User: The target is a TolC family protein from Prevotella.

Target sequence: MGVGVKYSLSSLFKSNKTIRRAKEQLRLSNTAHSVAAETVNNNMQQAYTMHKQSFVELRTQQKSVELAQQNYQVVSNRYNNQLALITDMIDASNIKLNAELQEVNARINIAYTYYNVRYAAGNI

Starting binder sequence: MSKKIKIIKKKKKKKDGDDDDDEEIIAELIEFAEQLEDNMDSVEDLIDSFLKIVENSDDPELVAKILRSIFQLYDKLEQLYDQYEKLVKFIKKQ

Predicted starting complex, target first:
């Protein structure tokens, strides 16, 4: 089974005890018929969904950064060959920076949604 | 200080424990904080580059555009600093 890596990046979040506990608690609460059990189930499902969505958001921002970096390279090459204006370089630099900031925010949000799953699971 | 995050989180002894997954996530958060530090440095470098263009330009339309961009870069720098401080506080509480 693979290389026996304890802390591979993708395995860390998939096999995490908190995530497994949240999945198990969600299955158990689906058989409960109390109002309290329904409330816990909804909170757990929302937290789990938000955490799963946070990875999709990161991939979206990574693609945006890649495109902005490619555009910056194109504009930089045109500028160095006197085929683009310095204002084109300024605009490309700002677009690239904004994309990079959005990627950082997406990475941080993975951590925030992870702790929301912990809170919903009572793992405080 | 650009290395505040390293001072807060010293390297940990490798130990079997219930918190191994949390430890890896904290390490990833520390790397994100270091990336924010690098981003702030990049914004400062870009501001310096734009200021040099302003200093060497006689074109008032170019100067006005660059000055507006510089103000936007200072606003971004404040946003980065705010995110950095929030992340550091979060890491400290773990």
């Amino acid at each position: 089974m693979g290389v026996g890596v304890k802390y591979s990046l993708s395995s860390l979040f998939k096999s995490n005890k908190t995530i497994r506990r949240a999945k198990e608690q969600l299955r158990l609460s689906n058989t409960a018929h109390s109002v309290a059990a329904e409330t816990v189930n909804n909170n757990m499902q929302q937290a789990y969904t938000m955490h799963k969505q946070s990875f999709v958001e990161l991939r979206t921002q990574q693609k945006s950064v890649e495109l902005a970096q490619q555009n910056y390279q194109v504009v930089s090459n045109r500028y160095n060959n006197q085929l683009a204006l310095i204002t084109d370089m300024i605009d490309a630099s700002n677009i690239k920076l904004n994309a990079e900031l959005q990627e950082v925010n997406a990475r941080i949000n993975i951590a925030y949604t992870y702790y929301n799953v912990r809170y919903a699971a009572g793992n405080i | 200080m650009s290395k505040k995050i390293k001072i807060i989180k010293k390297k940990k002894k490798k130990k079997d424990g219930d918190d191994d997954d949390d430890e890896e996530i904290i390490a990833e958060l520390i790397e994100f904080a270091e990336q924010l530090e690098d981003n702030m440095d990049s914004v400062e470098d870009l501001i310096d580059s734009f200021l040099k263009i302003v200093e060497n330009s006689d074109d008032p339309e170019l100067v006005a555009k660059i000055l507006r961009s510089i103000f936007q870069l200072y606003d971004k720098l404040e946003q980065l600093y705010d995110q950095y401080e929030k992340l550091v506080k979060f890491i400290k509480k773990q």

Model: All structures and outcomes here come from computational prediction, so real binding may differ.

User: In the binder's third helix, Lys76 lies against the target's Leu97 and Leu101 and hydrogen-bonds to Asn98. Does alanine in place of Lys76 weaken or strengthen the association?

Model: It is predicted to weaken it, so the starting design remains the baseline. The mutant has no reliable placement on the target, possibly because alanine lacks both lysine's long nonpolar stem and its hydrogen-bonding tip.

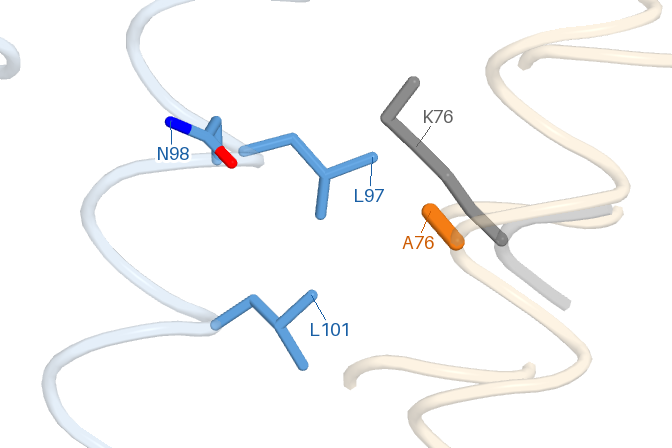
Alanine in place of Lys76 near the target's Leu97, Asn98 and Leu101, with the old side chain gray, the new one orange and target residues blue. The close-ups each come from a single predicted structure, whose polar contacts are dashed; the discussion ignores those that don't recur across predictions.

User: Further along that helix, Leu87 touches the target's Ile108. Is valine in place of Leu87 better, worse or a tie?

Model: Worse, by prediction, and the docking is uncertain. Valine is shorter and less suited to helices, which may matter here.

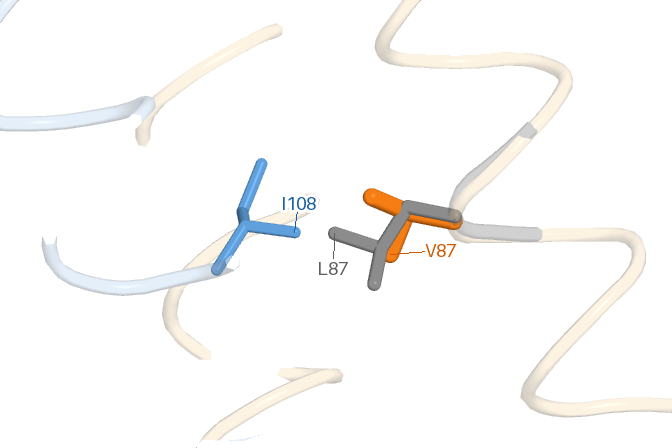
Valine in place of Leu87, overlaid on the baseline's pose by the target's Ile108.

User: Does tyrosine in place of Leu87, at that same contact, outperform the baseline?

Model: No, it is predicted to underperform, again without a dependable pose. With smaller and larger replacements both losing, leucine's shape may suit this spot.

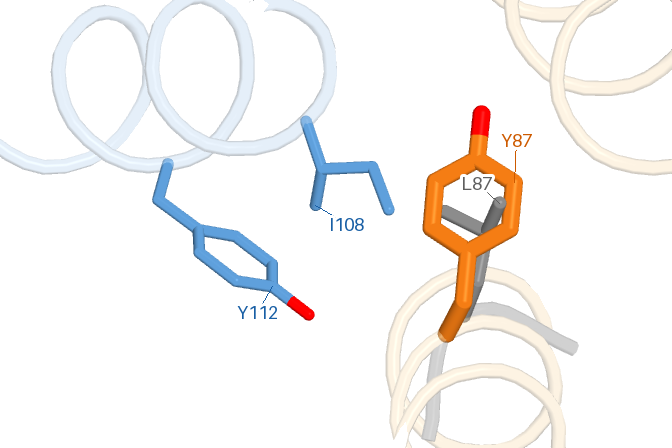
Tyrosine in place of Leu87, overlaid on the baseline's pose by the target's Ile108 and Tyr112.

User: Asn39, in the second helix, only grazes the target's Glu100, Leu101 and Val104. Is leucine in place of Asn39 beneficial?

Model: Yes, it is predicted to help, and this mutant becomes the baseline. Leucine settles against the target's Glu100 and Val104, probably covering a largely nonpolar patch better than a polar amide can.

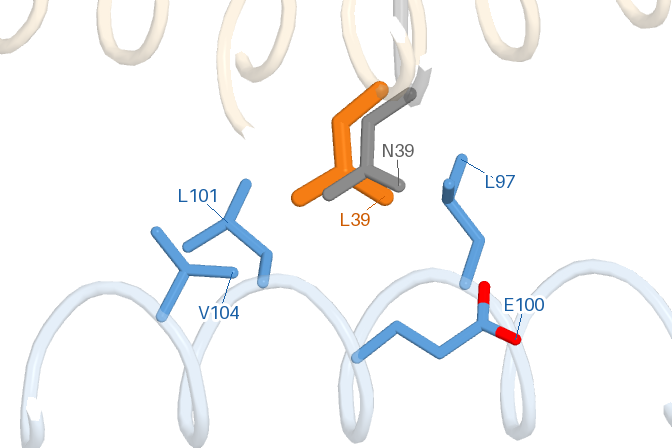
Leucine in place of Asn39, with the target's Leu97, Glu100, Leu101 and Val104.

User: Take asparagine in place of Asp19, leucine in place of Ile25 and arginine in place of Phe90. On the target, loop residue Asp19 brushes Lys17, second-helix Ile25 meets Phe13, Asn16 and Tyr114, and third-helix Phe90 meets Tyr112 and Tyr115. Tighter, looser or the same?

Model: Much looser, in the prediction, with no trustworthy pose. Putting a charge where a ring meets tyrosines could be costly, but the three mutations cannot be separated.

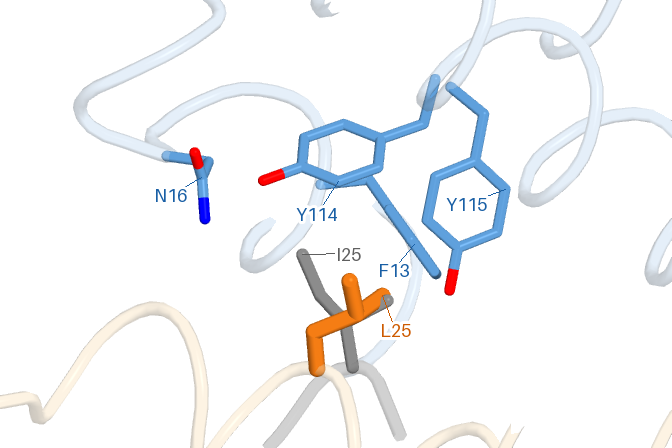
Leucine in place of Ile25, with the target's Phe13, Asn16, Tyr114 and Tyr115.

User: Consider glutamate in place of Phe32, valine in place of Leu73 and tryptophan in place of Phe90. Second-helix Phe32 touches the target's Leu9 and Arg107, third-helix Leu73 skims Asn94 and Leu97, and Phe90 meets Tyr112 and Tyr115. Which way does binding move?

Model: Predicted binding stays about flat, so the baseline stands. Glu32 forms a salt bridge with the target's Arg107, Val73 grazes Leu101, and Trp90 keeps only Tyr115. Gains and losses may cancel.

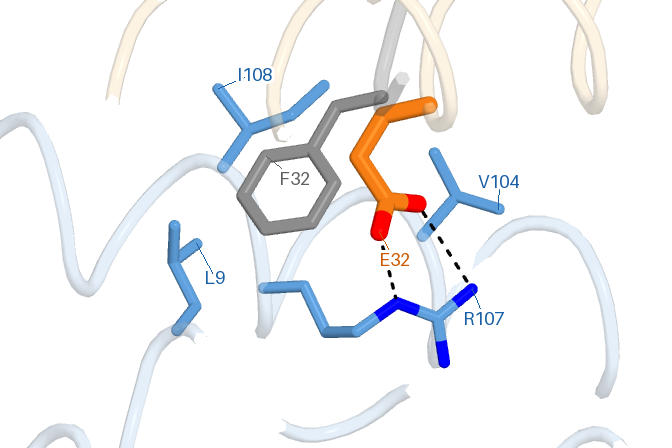
Glutamate in place of Phe32, with the target's Leu9, Val104, Arg107 and Ile108.

User: Now combine tyrosine in place of Glu24, alanine in place of Leu46 and tryptophan in place of Phe90. The second helix's Glu24 and Leu46 touch the target's Leu12 and Ser93 respectively, and Phe90 its two tyrosines. Weaker or stronger?

Model: Weaker, as modelled, with no settled pose. Trp90 also appears in the preceding tie, which casts some suspicion on the other two without isolating either.

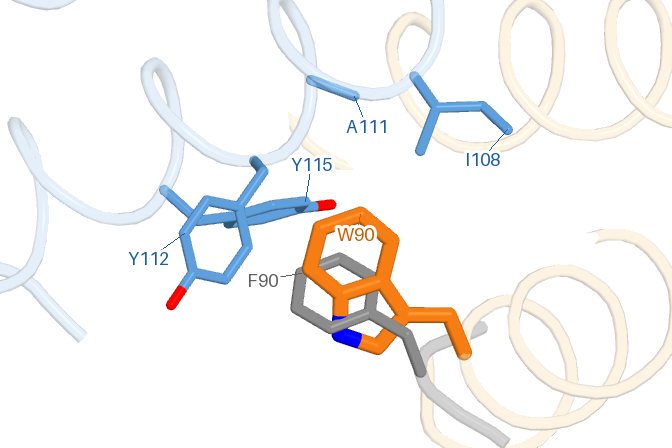
Tryptophan in place of Phe90, with the target's Ile108, Ala111, Tyr112 and Tyr115.

User: How would you tag isoleucine in place of Phe32, the ring touching the target's Leu9 and Arg107?

Model: Far better, by prediction, making it the new baseline. Ile32 rests on the target's Arg107 and Ile108, while the binder's Leu87 leaves Ile108. The binder's Glu28 gains a salt bridge to Arg107, and its Gln35 reaches Glu103 and Val104. The more compact side chain may let the second helix seat better.

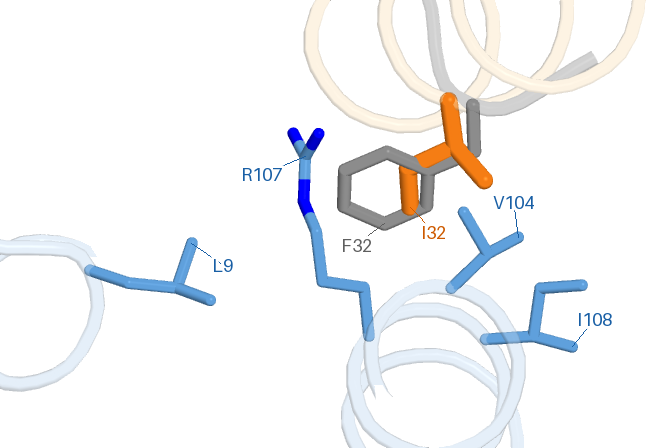
Isoleucine in place of Phe32, with the target's Leu9, Val104, Arg107 and Ile108.

User: Leu73 makes only glancing contact with the target's Asn94 and Leu97. Does valine in place of Leu73, alone, beat this baseline?

Model: No, it is predicted to fall far short. Val73 does touch the target's Leu97, but the binder's Gln83 loses its hydrogen bond to Asn105. The third helix may shift, although valine's presence in an earlier tie suggests the cost depends on context.

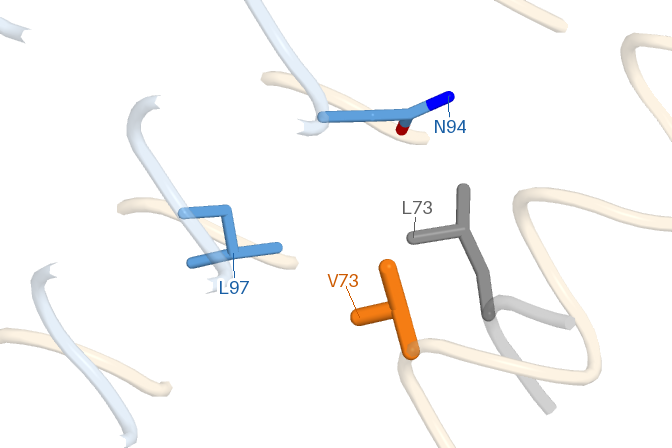
Valine in place of Leu73, with the target's Asn94 and Leu97.

User: Is aspartate in place of Leu73, by those same target residues, beneficial?

Model: No, it is predicted to be highly detrimental. Asp73 also touches the target's Leu97, and the same hydrogen bond disappears. Leucine may support this baseline's helix arrangement despite making little direct contact.

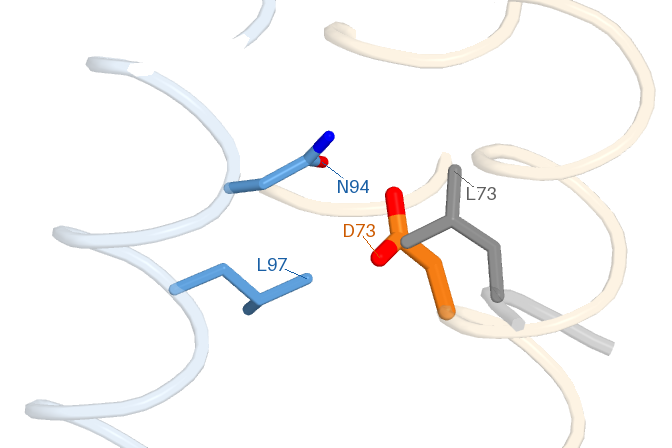
Aspartate in place of Leu73, with the target's Asn94 and Leu97.

User: Ile25 now sits against the target's Leu12, Phe13, Tyr114 and Tyr115. What is the verdict on phenylalanine in place of Ile25?

Model: About the same predicted binding, so it is not kept. The ring meets the target's Ala111 and Tyr114, apparently trading one nonpolar fit for another.

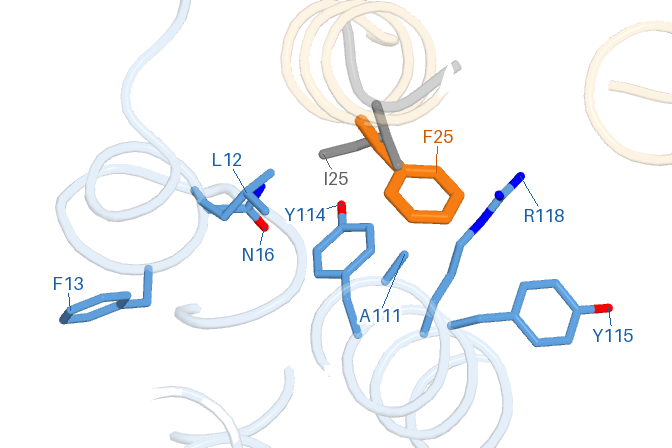
Phenylalanine in place of Ile25, with target residues including Phe13, Ala111, Tyr114 and Tyr115.

User: Along the second helix, take tyrosine in place of Glu28, threonine in place of Val43 and tyrosine in place of Phe50. On the target, Glu28 touches Leu9 and pairs with Arg107, Val43 touches Leu97, and Phe50 touches Ile90. Where does binding go?

Model: Upward, in the prediction, and all three enter the baseline. Tyr28 lies on the target's Arg107, Ile110 and Ala111 and hydrogen-bonds to Arg107's backbone. Thr43 keeps Leu97. Tyr50 keeps Ile90 and adds hydrogen bonds to its backbone and to Asn94. Tyrosine's pairing of ring and hydroxyl plausibly helps, but no single mutation can take the credit.

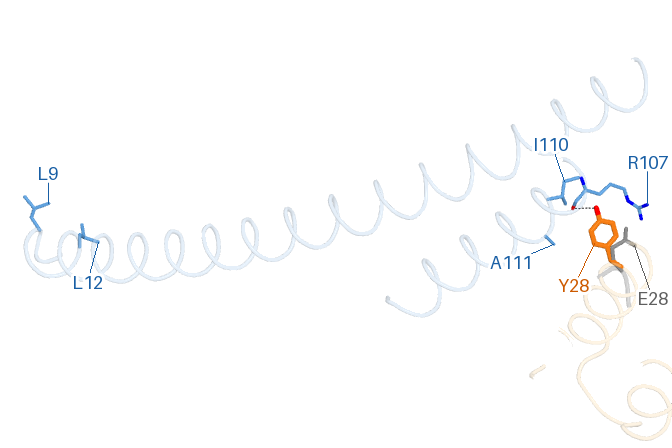
Tyrosine in place of Glu28, with the target's Leu9, Leu12, Arg107, Ile110 and Ala111.

User: Does arginine in place of Tyr28, the ring over the target's Arg107, Ile110 and Ala111, weaken or strengthen the association?

Model: The model has it weakening. Arg28 touches the target's Tyr7 instead, and the binder's Glu31 loses a salt bridge to Arg107. Lost ring packing and repulsion between arginines are both plausible causes.

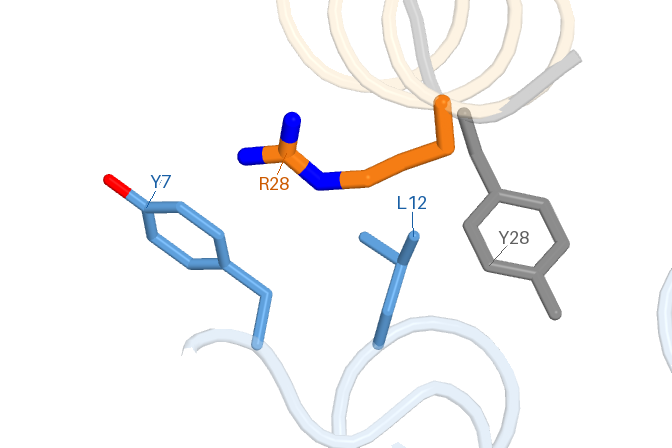
Arginine in place of Tyr28 near the target's Tyr7 and Leu12, with the baseline overlaid on the new pose.

User: In this baseline, Ile25 touches the target's Tyr114 and Tyr115. Is phenylalanine in place of Ile25 better, worse or a tie here?

Model: A predicted tie, and isoleucine stays. The ring again finds the target's Ala111 and Tyr114, so extra bulk seems tolerated but unrewarded.

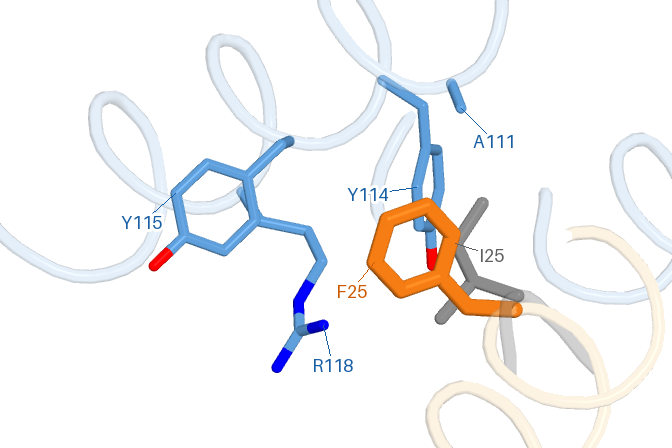
Phenylalanine in place of Ile25 near the target's Ala111, Tyr114, Tyr115 and Arg118, with the baseline overlaid on the new pose.

User: Try valine in place of Ile25, lysine in place of Glu31 and phenylalanine in place of Leu46, all in the second helix. On the target, Ile25 meets Tyr114 and Tyr115, Glu31 pairs with Arg107, and Leu46 touches Ser93. Does this outperform the baseline?

Model: No, it is predicted to underperform badly. Val25 keeps both tyrosines and Phe46 adds the target's Leu97, but Lys31 finds no stable partner, and the binder's Tyr50 loses its bond to Ile90's backbone. Charge reversal beside the target's Arg107 is a likely contributor, though it is not isolated.

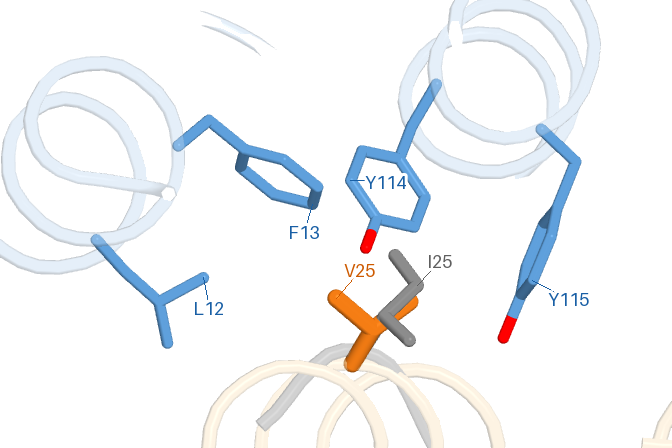
Valine in place of Ile25 near the target's Leu12, Phe13, Tyr114 and Tyr115, with the baseline overlaid on the new pose.

User: Gln35, midway along the second helix, lies on the target's Val104 and Arg107 and hydrogen-bonds to the latter. Is proline in place of Gln35 beneficial?

Model: No, the predicted harm is large. Proline hardly reaches the target's Val104, and the binder's Glu31 loses its salt bridge. Lacking a backbone amide hydrogen, proline probably distorts the helix too.

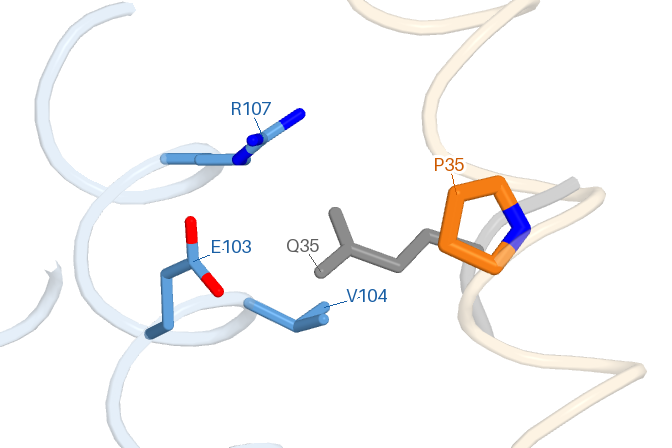
Proline in place of Gln35, with the target's Glu103, Val104 and Arg107.

User: Take phenylalanine in place of Leu36, asparagine in place of Leu46 and alanine in place of Leu62. The first two, in the second helix, touch the target's Val104 and Ser93 respectively, while Leu62, in the third, touches Ile86. Tighter, looser or the same?

Model: Looser, as computed. Phe36 adds the target's Ile108 and Asn46 hydrogen-bonds to Ser93, but Ala62 only brushes Thr87. The binder's Leu80 and Gln83 also lose contacts, so a loosened third helix may outweigh the gains, whichever mutation is responsible.

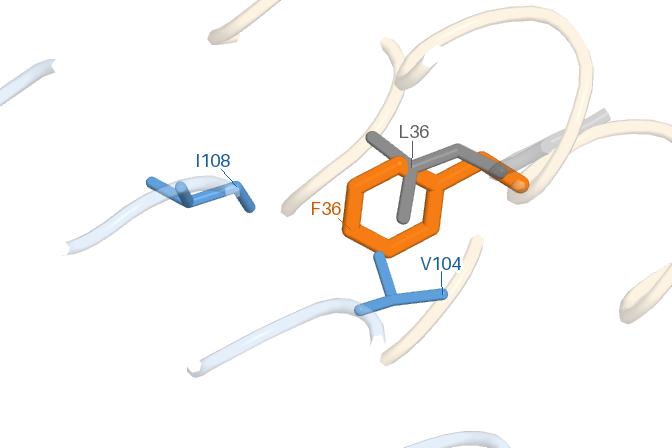
Phenylalanine in place of Leu36, with the target's Val104 and Ile108.

User: Which way does binding move with tryptophan in place of Leu62, at that contact with the target's Ile86?

Model: Downward, by prediction. Trp62 touches the target's Ile86 and Thr87, but the binder's Lys65 loses Thr87 and its salt bridge to Asp91, and its Ser69 loses a hydrogen bond to Asn94. The bulky ring may displace these neighbors.

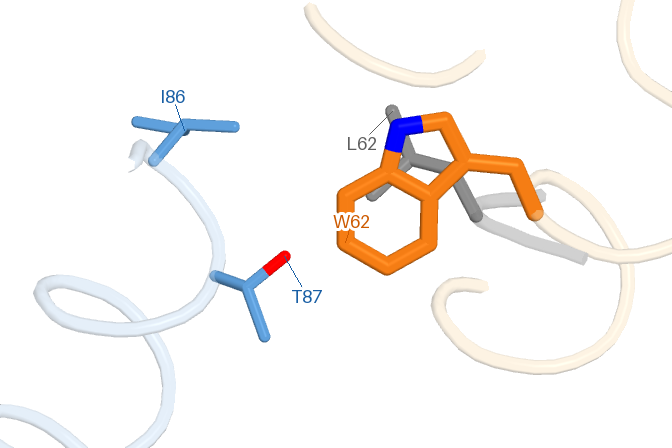
Tryptophan in place of Leu62 near the target's Ile86 and Thr87, with the baseline overlaid on the new pose.

User: Leu29, in the second helix, scarcely reaches the target's Ala111 and Tyr115. Does isoleucine in place of Leu29 weaken or strengthen the association?

Model: Neither, in the prediction, so leucine stays. Ile29 rests on the target's Ala111, but this conservative swap apparently adds too little to matter.

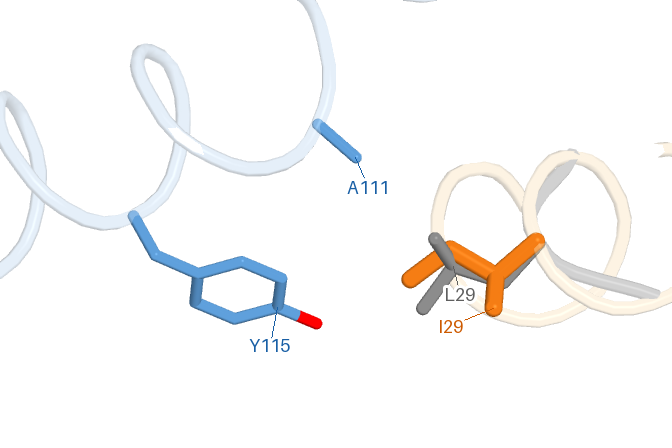
Isoleucine in place of Leu29 near the target's Ala111 and Tyr115, with the baseline overlaid on the new pose.

User: Which design is best overall?

Model: The one carrying Tyr28, Ile32, Leu39, Thr43 and Tyr50. It is predicted to bind far better than the start, with a confidently modelled interface.

Final sequence: MSKKIKIIKKKKKKKDGDDDDDEEIIAYLIEIAEQLEDLMDSTEDLIDSYLKIVENSDDPELVAKILRSIFQLYDKLEQLYDQYEKLVKFIKKQ

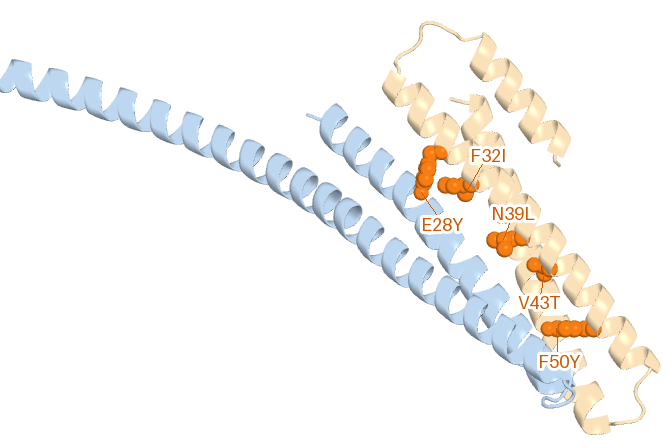
The final complex, with the target pale blue, the binder pale orange and side chains that differ from the start as orange spheres.

User: What does this target want from a binder?

Model: The predictions favor two helices lying along the target's helical face from Ile86 to Arg118. At the center, they favor medium-sized nonpolar side chains: the binder's Ile32 against the target's Arg107 and Ile108, and its Leu39 against Glu100, Leu101 and Val104.

Around the target's Arg107, they favor a ring at binder position 28, an acid at 31 and glutamine's hydrogen bond at 35. The binder's Tyr50 suits the target's Ile90 and Asn94, though its benefit, like Glu31's, is never isolated. Binder position 25 accepts isoleucine or phenylalanine, and 29 leucine or isoleucine.

On the binder's third helix, they favor keeping lysine at 76 and leucine at 62, 73 and 87, even where direct contact is sparse. They argue against positive charge near the target's Arg107, proline within the second helix, great bulk at binder position 62, and new contacts gained at the expense of neighboring hydrogen bonds and salt bridges.